Student: The target is a Knr4/Smi1-like domain-containing protein from Planococcaceae: MQEIIQLLETNKKGVEESAIRETEQKLNIRFPDQYVQLFKLTNGPEVGEWTLFPIKDPKNMKKTWDDVVRQNEEVLDGEISKNLIAIAEDGTGDYLCLKVEDGKVGDPVYLWLHETDETEELAPTLKDFIFIAQEELEDFDECIW

The starting design is a 74-residue minibinder: GRILTEEEREKIEKLRYMLYKTRRRIVRLKEKLKEYREWGEDDDDDDDEKRIKRKIKRLEIQEMKIMIKIFLIL

Computed backbone of the complex, before any changes:
Amino acid sequence: MQEIIQLLETNKKGVEESAIRETEQKLNIRFPDQYVQLFKLTNGPEVGEWTLFPIKDPKNMKKTWDDVVRQNEEVLDGEISKNLIAIAEDGTGDYLCLKVEDGKVGDPVYLWLHETDETEELAPTLKDFIFIAQEELEDFDECIW
Amino acid sequence: GRILTEEEREKIEKLRYMLYKTRRRIVRLKEKLKEYREWGEDDDDDDDEKRIKRKIKRLEIQEMKIMIKIFLIL
């Protein structure tokens, strides 16, 4: 995970594991290990054009006001399937999601398309997604720069 | 107008989709900046506000460059 952090060029601090576990309790899920490892190093990083929702941090309520629980329970309530947990947005109305089965969250990363209400797998893991999203950002820059 | 090749039409379609997404992201970030300021705290650690502003500026430059590229093809 440390090599991934260097790719993200983030200055956001990680959160305590206890804050992650509190979010898991509120969502009634268990995040994949890669998600937990990432957020312990950086809370709510930007990955390409995607902004990952932060884990609510009692030590920093202002910076984590728009946390993953709020997004799923308030913003997206009734908009996406109950077997999806949104973990990021790209500002277009689309969301990055993980799939939930019996409270356990799978490793693959999905795109939920708001215009069609369709879901498609983007990557088999969060690490793979990060490489894909950073490569797409570089390709986009080459196209317009 | 001139007749575009299939390759040129595909590039314009891609650029128009990129432009659409860029514009939506700008709107969303301006909304987030407004909401962030409504929390109303004078916080010496204002890195998030500065980050949002820089991202808006980057996207506005990106929007302009996409429009120029489309114009140059057409």
């Amino acid at each position: 995970m440390q090599e991934i952090i260097q790719l993200l060029e983030t200055n956001k601090k990680g959160v305590e594991e206890s804050a992650i576990r509190e979010t898991e309790q509120k969502l009634n899920i268990r995040f994949p290990d890669q998600y937990v490892q990432l957020f312990k190093l950086t809370n709510g990083p930007e990955v390409g054009e995607w902004t990952l929702f932060p884990i609510k941090d009692p030590k920093n309520m202002k910076k984590t006001w728009d946390d993953v629980v709020r997004q799923n329970e308030e913003v997206l309530d009734g908009e996406i399937s109950k077997n999806l947990i949104a973990i990021a947005e790209d500002g277009t109305g689309d969301y990055l999601c993980l799939k939930v089965e019996d409270g356990k969250v799978g490793d693959p990363v999905y795109l939920w398309l708001h215009e069609t209400d369709e879901t498609e797998e983007l990557a088999p893991t969060l690490k793979d997604f990060i490489f894909i999203a950073q490569e797409e950002l570089e390709d986009f820059d080459e196209c317009i720069w | 107008g001139r007749i575009l090749t299939e390759e040129e039409r595909e590039k314009i379609e891609k650029l128009r989709y990129m432009l659409y997404k860029t514009r939506r992201r700008i709107v969303r970030l301006k909304e987030k900046l407004k909401e962030y300021r409504e929390w109303g705290e004078d916080d010496d650690d204002d890195d998030d506000e500065k980050r949002i502003k820089r991202k808006i500026k980057r996207l506005e430059i990106q929007e302009m460059k996409i429009m120029i590229k489309i114009f140059l093809i057409l």

Where do they meet?

Tutor: Two binder helices present arginines and lysines to an acidic patch that includes the target's E46, E49, E89 and D90. Helix 1 also reaches the target's K62 and W65, and both helices meet its nonpolar end, from F140 to W145. All structures and mutation effects here are computed predictions, not measurements. Each mutant is built on the best design so far, called the reference, and compared with it.

Student: Is the binder mutant with W to F at position 39, D to Y at position 45 and I to W at position 66 a gain or a loss for binding?

Tutor: A large predicted loss. In the reference, W39 rests against the target's K62 and W65, loop residue D45 grazes its K63, and I66 meets its I144. The mutant cannot be placed reliably, so contacts cannot explain the result. Crowding by tryptophan at position 66 is one possibility.

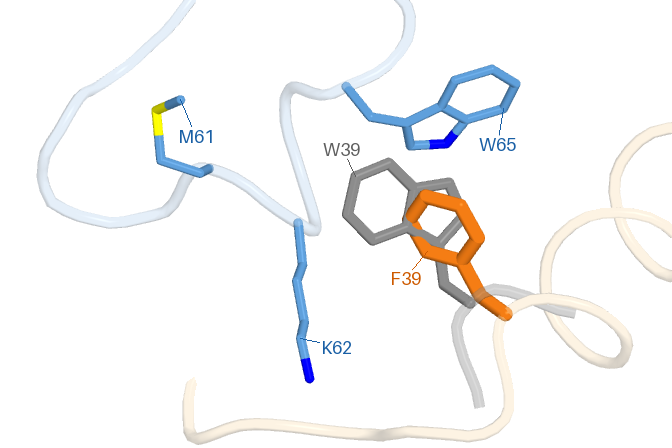
W to F at position 39, with the old side chain gray, the new one orange and the target's M61, K62 and W65 blue. Here and below, any dashes link polar atoms that lie close in one sampled model; the discussion ignores those that don't recur across predictions.

Student: Do G to V at position 40 and K to T at position 69 weaken or strengthen the grip?

Tutor: They strengthen the predicted grip, and both are kept. Glycine had no lasting contact from helix 1, whereas valine offers a nonpolar side chain to the target's K63. On helix 2, position 69 shifts its hydrogen bond from the target's C143 backbone to that of W145. Either mutation could be responsible.

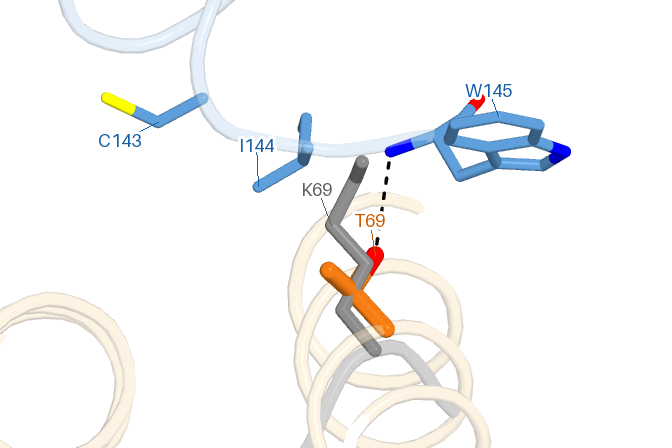
K to T at position 69, beside the target's C143, I144 and W145.

Student: How does the mutant with K to H at position 11 and W to I at position 39 rank?

Tutor: About level in predicted binding, so the reference stays. On helix 1, histidine hydrogen-bonds to the backbone of the target's C143, a residue lysine only brushed. Isoleucine still leans on the target's W65, suggesting that this contact needs no large ring.

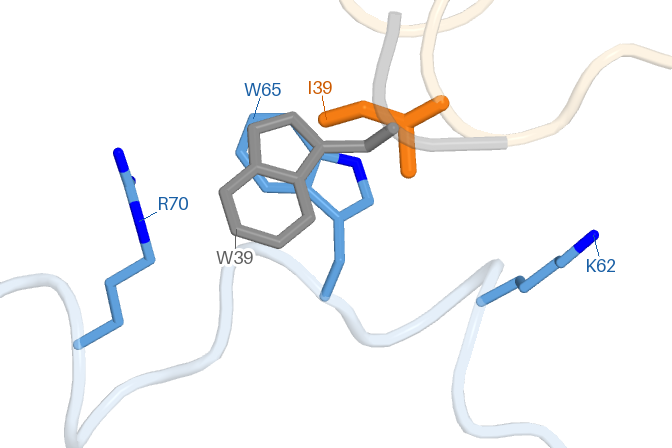
W to I at position 39, with the target's K62, W65 and R70.

Student: Do K to H at position 11, Y to R at position 20 and K to R at position 53 improve affinity?

Tutor: No, predicted affinity drops, and none is kept. Histidine again bonds to the target's C143 backbone. Position 20, on helix 1, trades a hydrogen bond to the target's E115 for a salt bridge, while position 53 stays out of steady contact. These reasonable-looking contacts don't explain the drop.

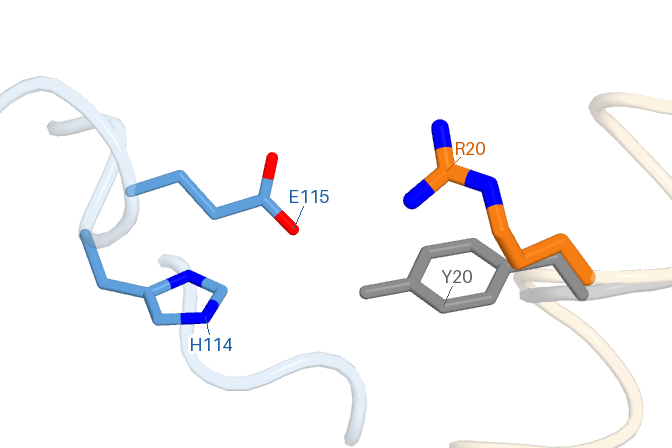
Y to R at position 20, near the target's H114 and E115.

Student: How's binding affected by M to W at position 18, R to W at position 51 and K to T at position 55?

Tutor: Negatively, in the prediction, so the reference stands. Position 18, on helix 1, shifts from the target's F140 and C143 to its L137 and F140. On helix 2, W51 avoids arginine's like-charge encounter with the target's K12 but loses the hydrogen bond to its N11. T55 gives up the salt bridge to the target's E46. Removing positive charges beside an acidic surface may be the cost.

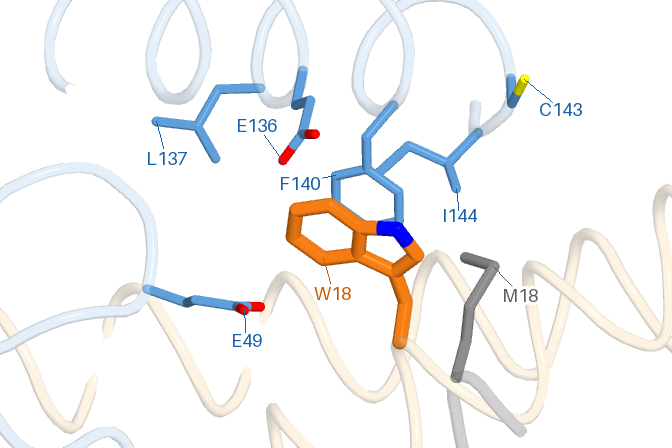
M to W at position 18, among the target's L137, F140 and C143.

Student: Do K to H at position 11, D to P at position 47 and K to L at position 65 make the binder stickier?

Tutor: Yes, it is predicted to be stickier, and all three carry forward. H11 gains its bond to the target's C143 backbone. Position 47 has no steady contact either way, though proline may suit the start of helix 2. L65 touches the target's I144 less than lysine did. No single mutation can be credited.

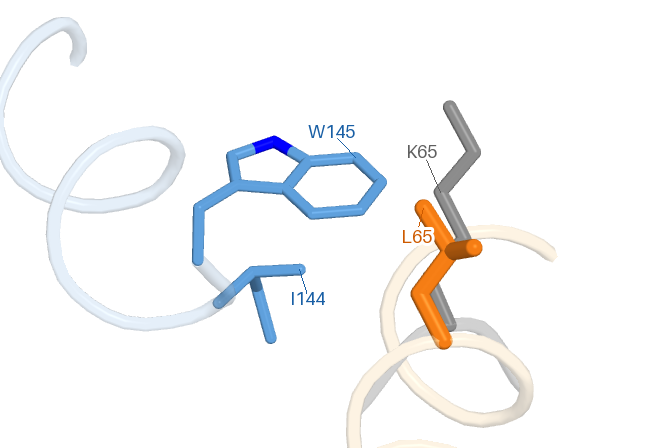
K to L at position 65, beside the target's I144 and W145.

Student: Are K to H at position 32, W to I at position 39 and D to E at position 48 a gain or a loss?

Tutor: Neither, a predicted wash, and the reference is unchanged. Position 32, on helix 1, loses its salt bridge to the target's D66, and isoleucine preserves contact with the target's W65. Position 48 switches its salt bridge from the target's K63 to K12, while the binder's D42 takes over K63. These exchanges may cancel.

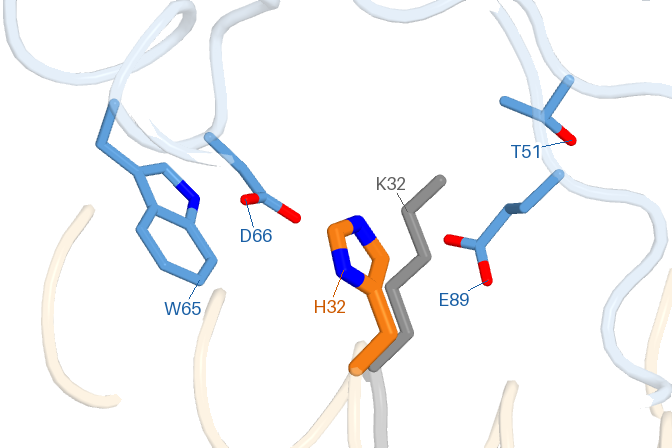
K to H at position 32, with the target's W65, D66 and E89.

Student: Do R to H at position 25, K to T at position 32 and I to T at position 66 loosen or tighten the grip?

Tutor: They greatly loosen the modelled grip and are dropped. The reference's R25, on helix 1, lies against the target's E49, G91 and T92 and holds its D90 by both backbone and charge. K32 pairs with the target's D66, and I66 meets its F140. The mutant has no dependable placement, but histidine, shorter and mostly neutral, probably cannot replace that arginine.

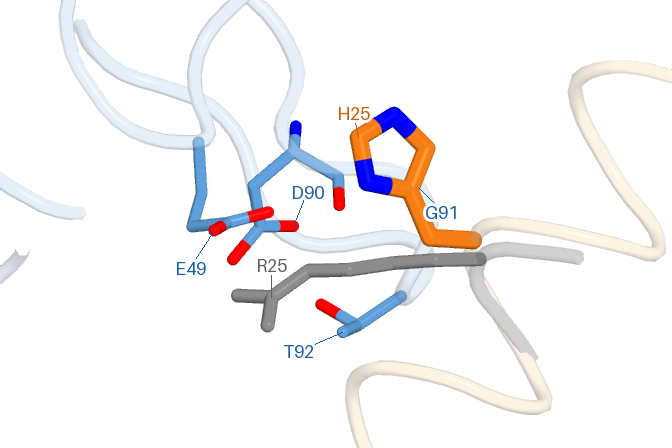
R to H at position 25, among the target's E49, D90, G91 and T92.

Student: Where does R to H at position 25 with K to E at position 55 rank?

Tutor: Far below the reference in predicted binding, so neither is kept. Again the binder's placement is uncertain. K55 had paired with the target's E46 and bonded to its E49 backbone, and glutamate would plausibly be repelled there. Suspicion of histidine at position 25 grows, although it is not tested alone.

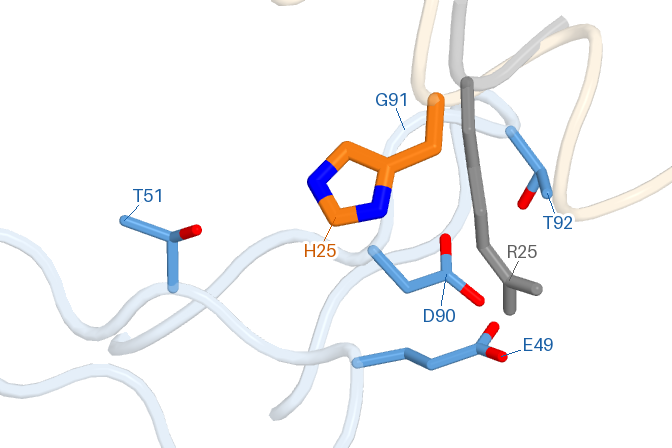
R to H at position 25, with the target's E49, T51 and D90.

Student: Do L to F at position 65 and I to Y at position 66 improve affinity?

Tutor: No, computed affinity falls sharply, and the reference stays. F65 makes fuller contact with the target's I144, and Y66 still meets its F140. However, the binder's H11 and L15 lose the target's C143, and M18 loses its hold on the target's F140. Bulky rings on helix 2 may displace helix 1 from their shared patch.

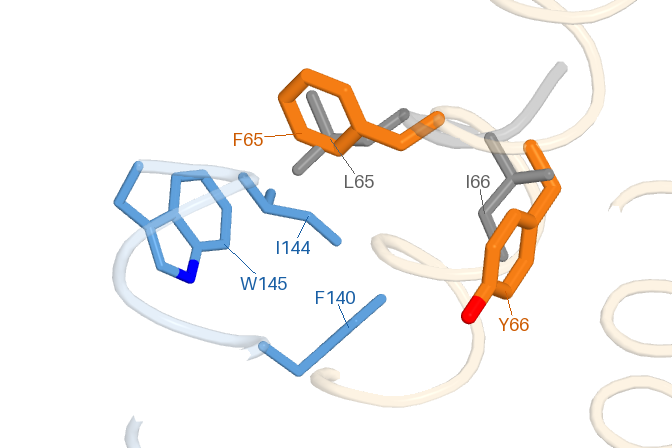
L to F at position 65 and I to Y at position 66, with the target's F140, I144 and W145.

Student: How's binding affected by L to N at position 15 and E to L at position 35?

Tutor: Very negatively, by prediction, so both helix 1 mutations are discarded. L15 lay against the target's C143, whereas asparagine finds no stable partner. Position 35 touches the target's W65 either way, making the lost nonpolar contact at position 15 the likelier cause.

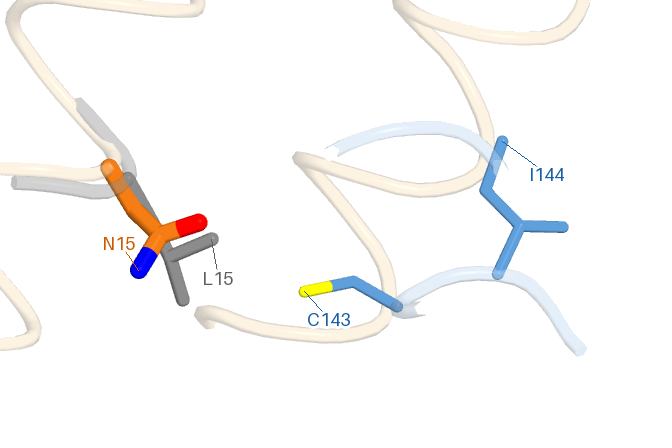
L to N at position 15, near the target's C143 and I144.

Student: Do R to L at position 24, D to N at position 45 and T to A at position 69 make it stickier?

Tutor: Yes, stickier as modelled, and this becomes the reference. L24, on helix 1, keeps arginine's packing against the target's T92 without the backbone hydrogen bond. Position 45 remains unengaged. A69 touches the target's W145 as well as I144, and the binder's H11 and L15 move from the target's C143 to I144. A small residue may let this end fit more snugly, though the mutations' effects aren't separated.

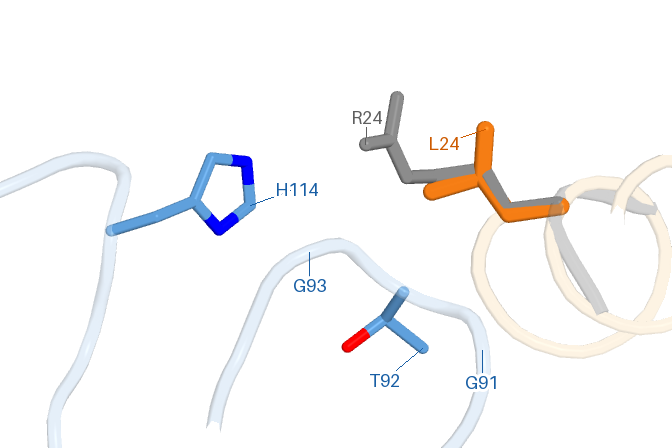
R to L at position 24, beside the target's G91, T92 and H114.

Student: Are L to Y at position 15 and R to D at position 51 a gain or a loss?

Tutor: A predicted loss, and neither carries forward. Tyrosine gives up leucine's contact with the target's I144, which the binder's H11 also loses. Aspartate removes the like charge beside the target's K12 and hydrogen-bonds to its N11. That looks helpful, so replacing L15 is again the suspect.

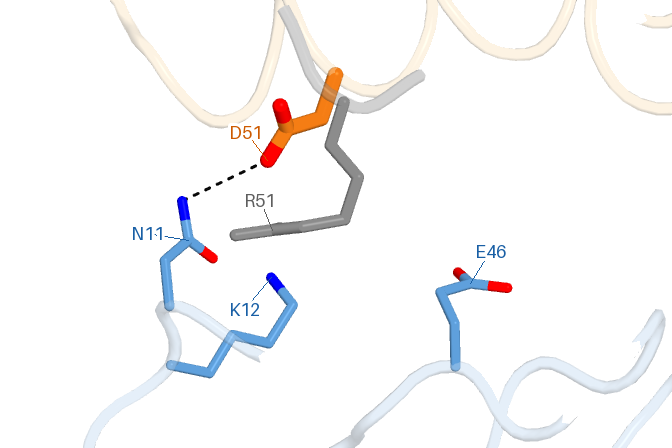
R to D at position 51, with the target's N11, K12 and E46.

Student: Do V to A at position 27, Y to F at position 36 and A to R at position 69 weaken or strengthen the grip?

Tutor: They weaken the predicted grip, so the reference holds. Positions 27 and 36, on helix 1, have little or no target contact before or after. Arginine only skims the target's I144, where alanine sat against both I144 and W145. A long, charged side chain seems ill suited there.

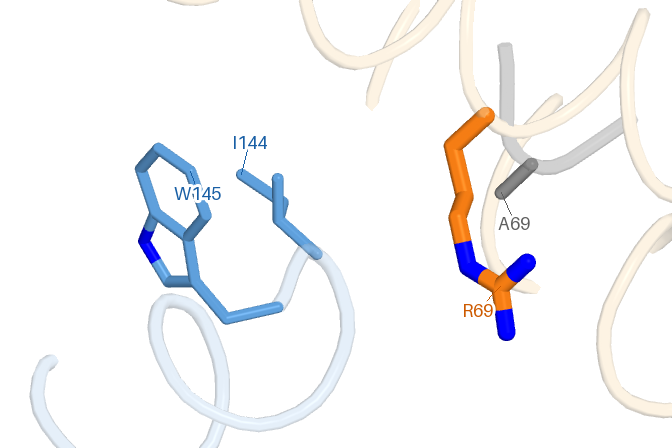
A to R at position 69, beside the target's I144 and W145.

Student: How does K to N at position 32 with A to F at position 69 rank?

Tutor: Far below the reference in computed binding, and both are dropped. Asparagine loses lysine's glancing contacts with the target's T51, D66 and E89. Phenylalanine still meets the target's I144 and W145, but the binder's H11 and M18 stop packing against I144. The ring may crowd them out.

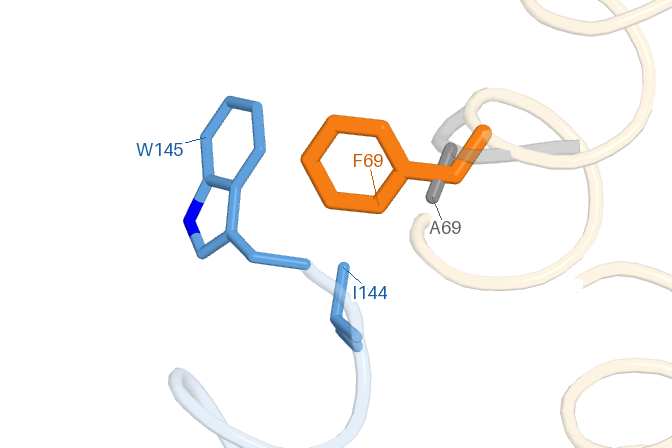
A to F at position 69, with the target's I144 and W145.

Student: Do Y to R at position 20, R to F at position 28 and K to N at position 32 improve affinity?

Tutor: No, expected affinity is about steady, and the reference remains. R20 swaps a hydrogen bond for a salt bridge with the target's E115. F28, on helix 1, loses the salt bridge to the target's E89 but lies against it and G91. N32 again lacks contact, and its being tolerated here points toward F69 as the previous mutant's problem.

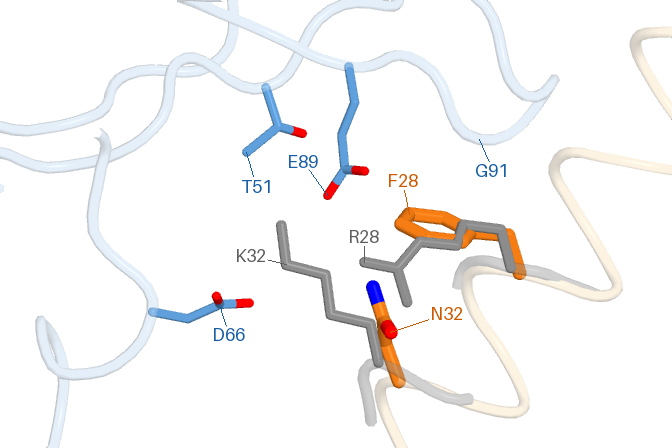
R to F at position 28 and K to N at position 32, with the target's D66, E89 and G91.

Student: How's binding affected by Y to F at position 36 and W to I at position 39?

Tutor: Positively, in the prediction, and both are kept. F36 settles against the target's K63, which tyrosine only grazed, while I39 maintains contact with the target's W65. Each appeared earlier in mutants that brought no gain, so the benefit may depend on their pairing or on the surrounding sequence.

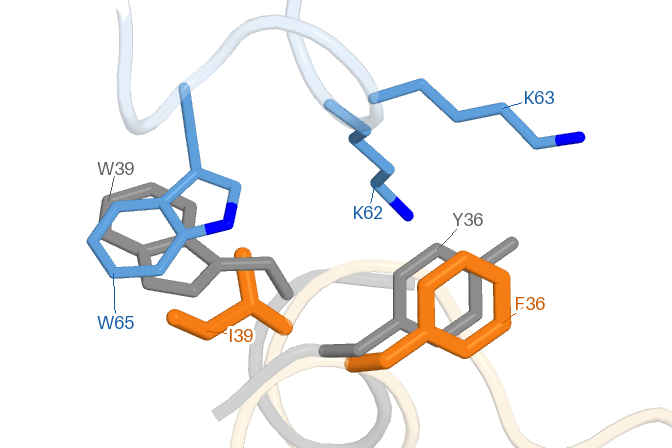
Y to F at position 36 and W to I at position 39, with the target's K62, K63 and W65.

Student: Which design is best overall?

Tutor: That newest reference, predicted to bind far better than the start: GRILTEEEREHIEKLRYMLYKTRLRIVRLKEKLKEFREIVEDDDNDPDEKRIKRKIKRLEIQEMLIMIAIFLIL

It carries H11, L24, F36, I39, V40, N45, P47, L65 and A69.

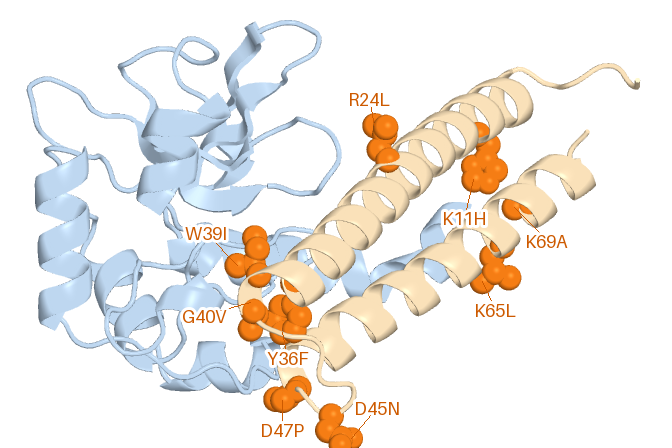
The final complex, with the target pale blue, the binder pale orange and side chains that differ from the start as orange spheres.

Student: What does this target want from a binder?

Tutor: The predictions favor long, positive side chains facing the acidic patch: R25 for the target's D90, K55 for its E46 and R58, never varied, for its E49. Charge at binder positions 28 and 32 appears more negotiable. Around the target's K62, K63 and W65, they favor nonpolar packing from F36, I39 and V40.

At the target's F140 to W145, they favor a backbone-contacting H11, moderately sized nonpolar residues at 15, 18, 65 and 66, and a small one at 69. Because the mutations come in groups, these preferences are inferences. They argue against replacing R25 or L15, removing the positive charge at 55, or putting bulky rings at 66 or 69, where a residue can keep its own contacts while others lose theirs.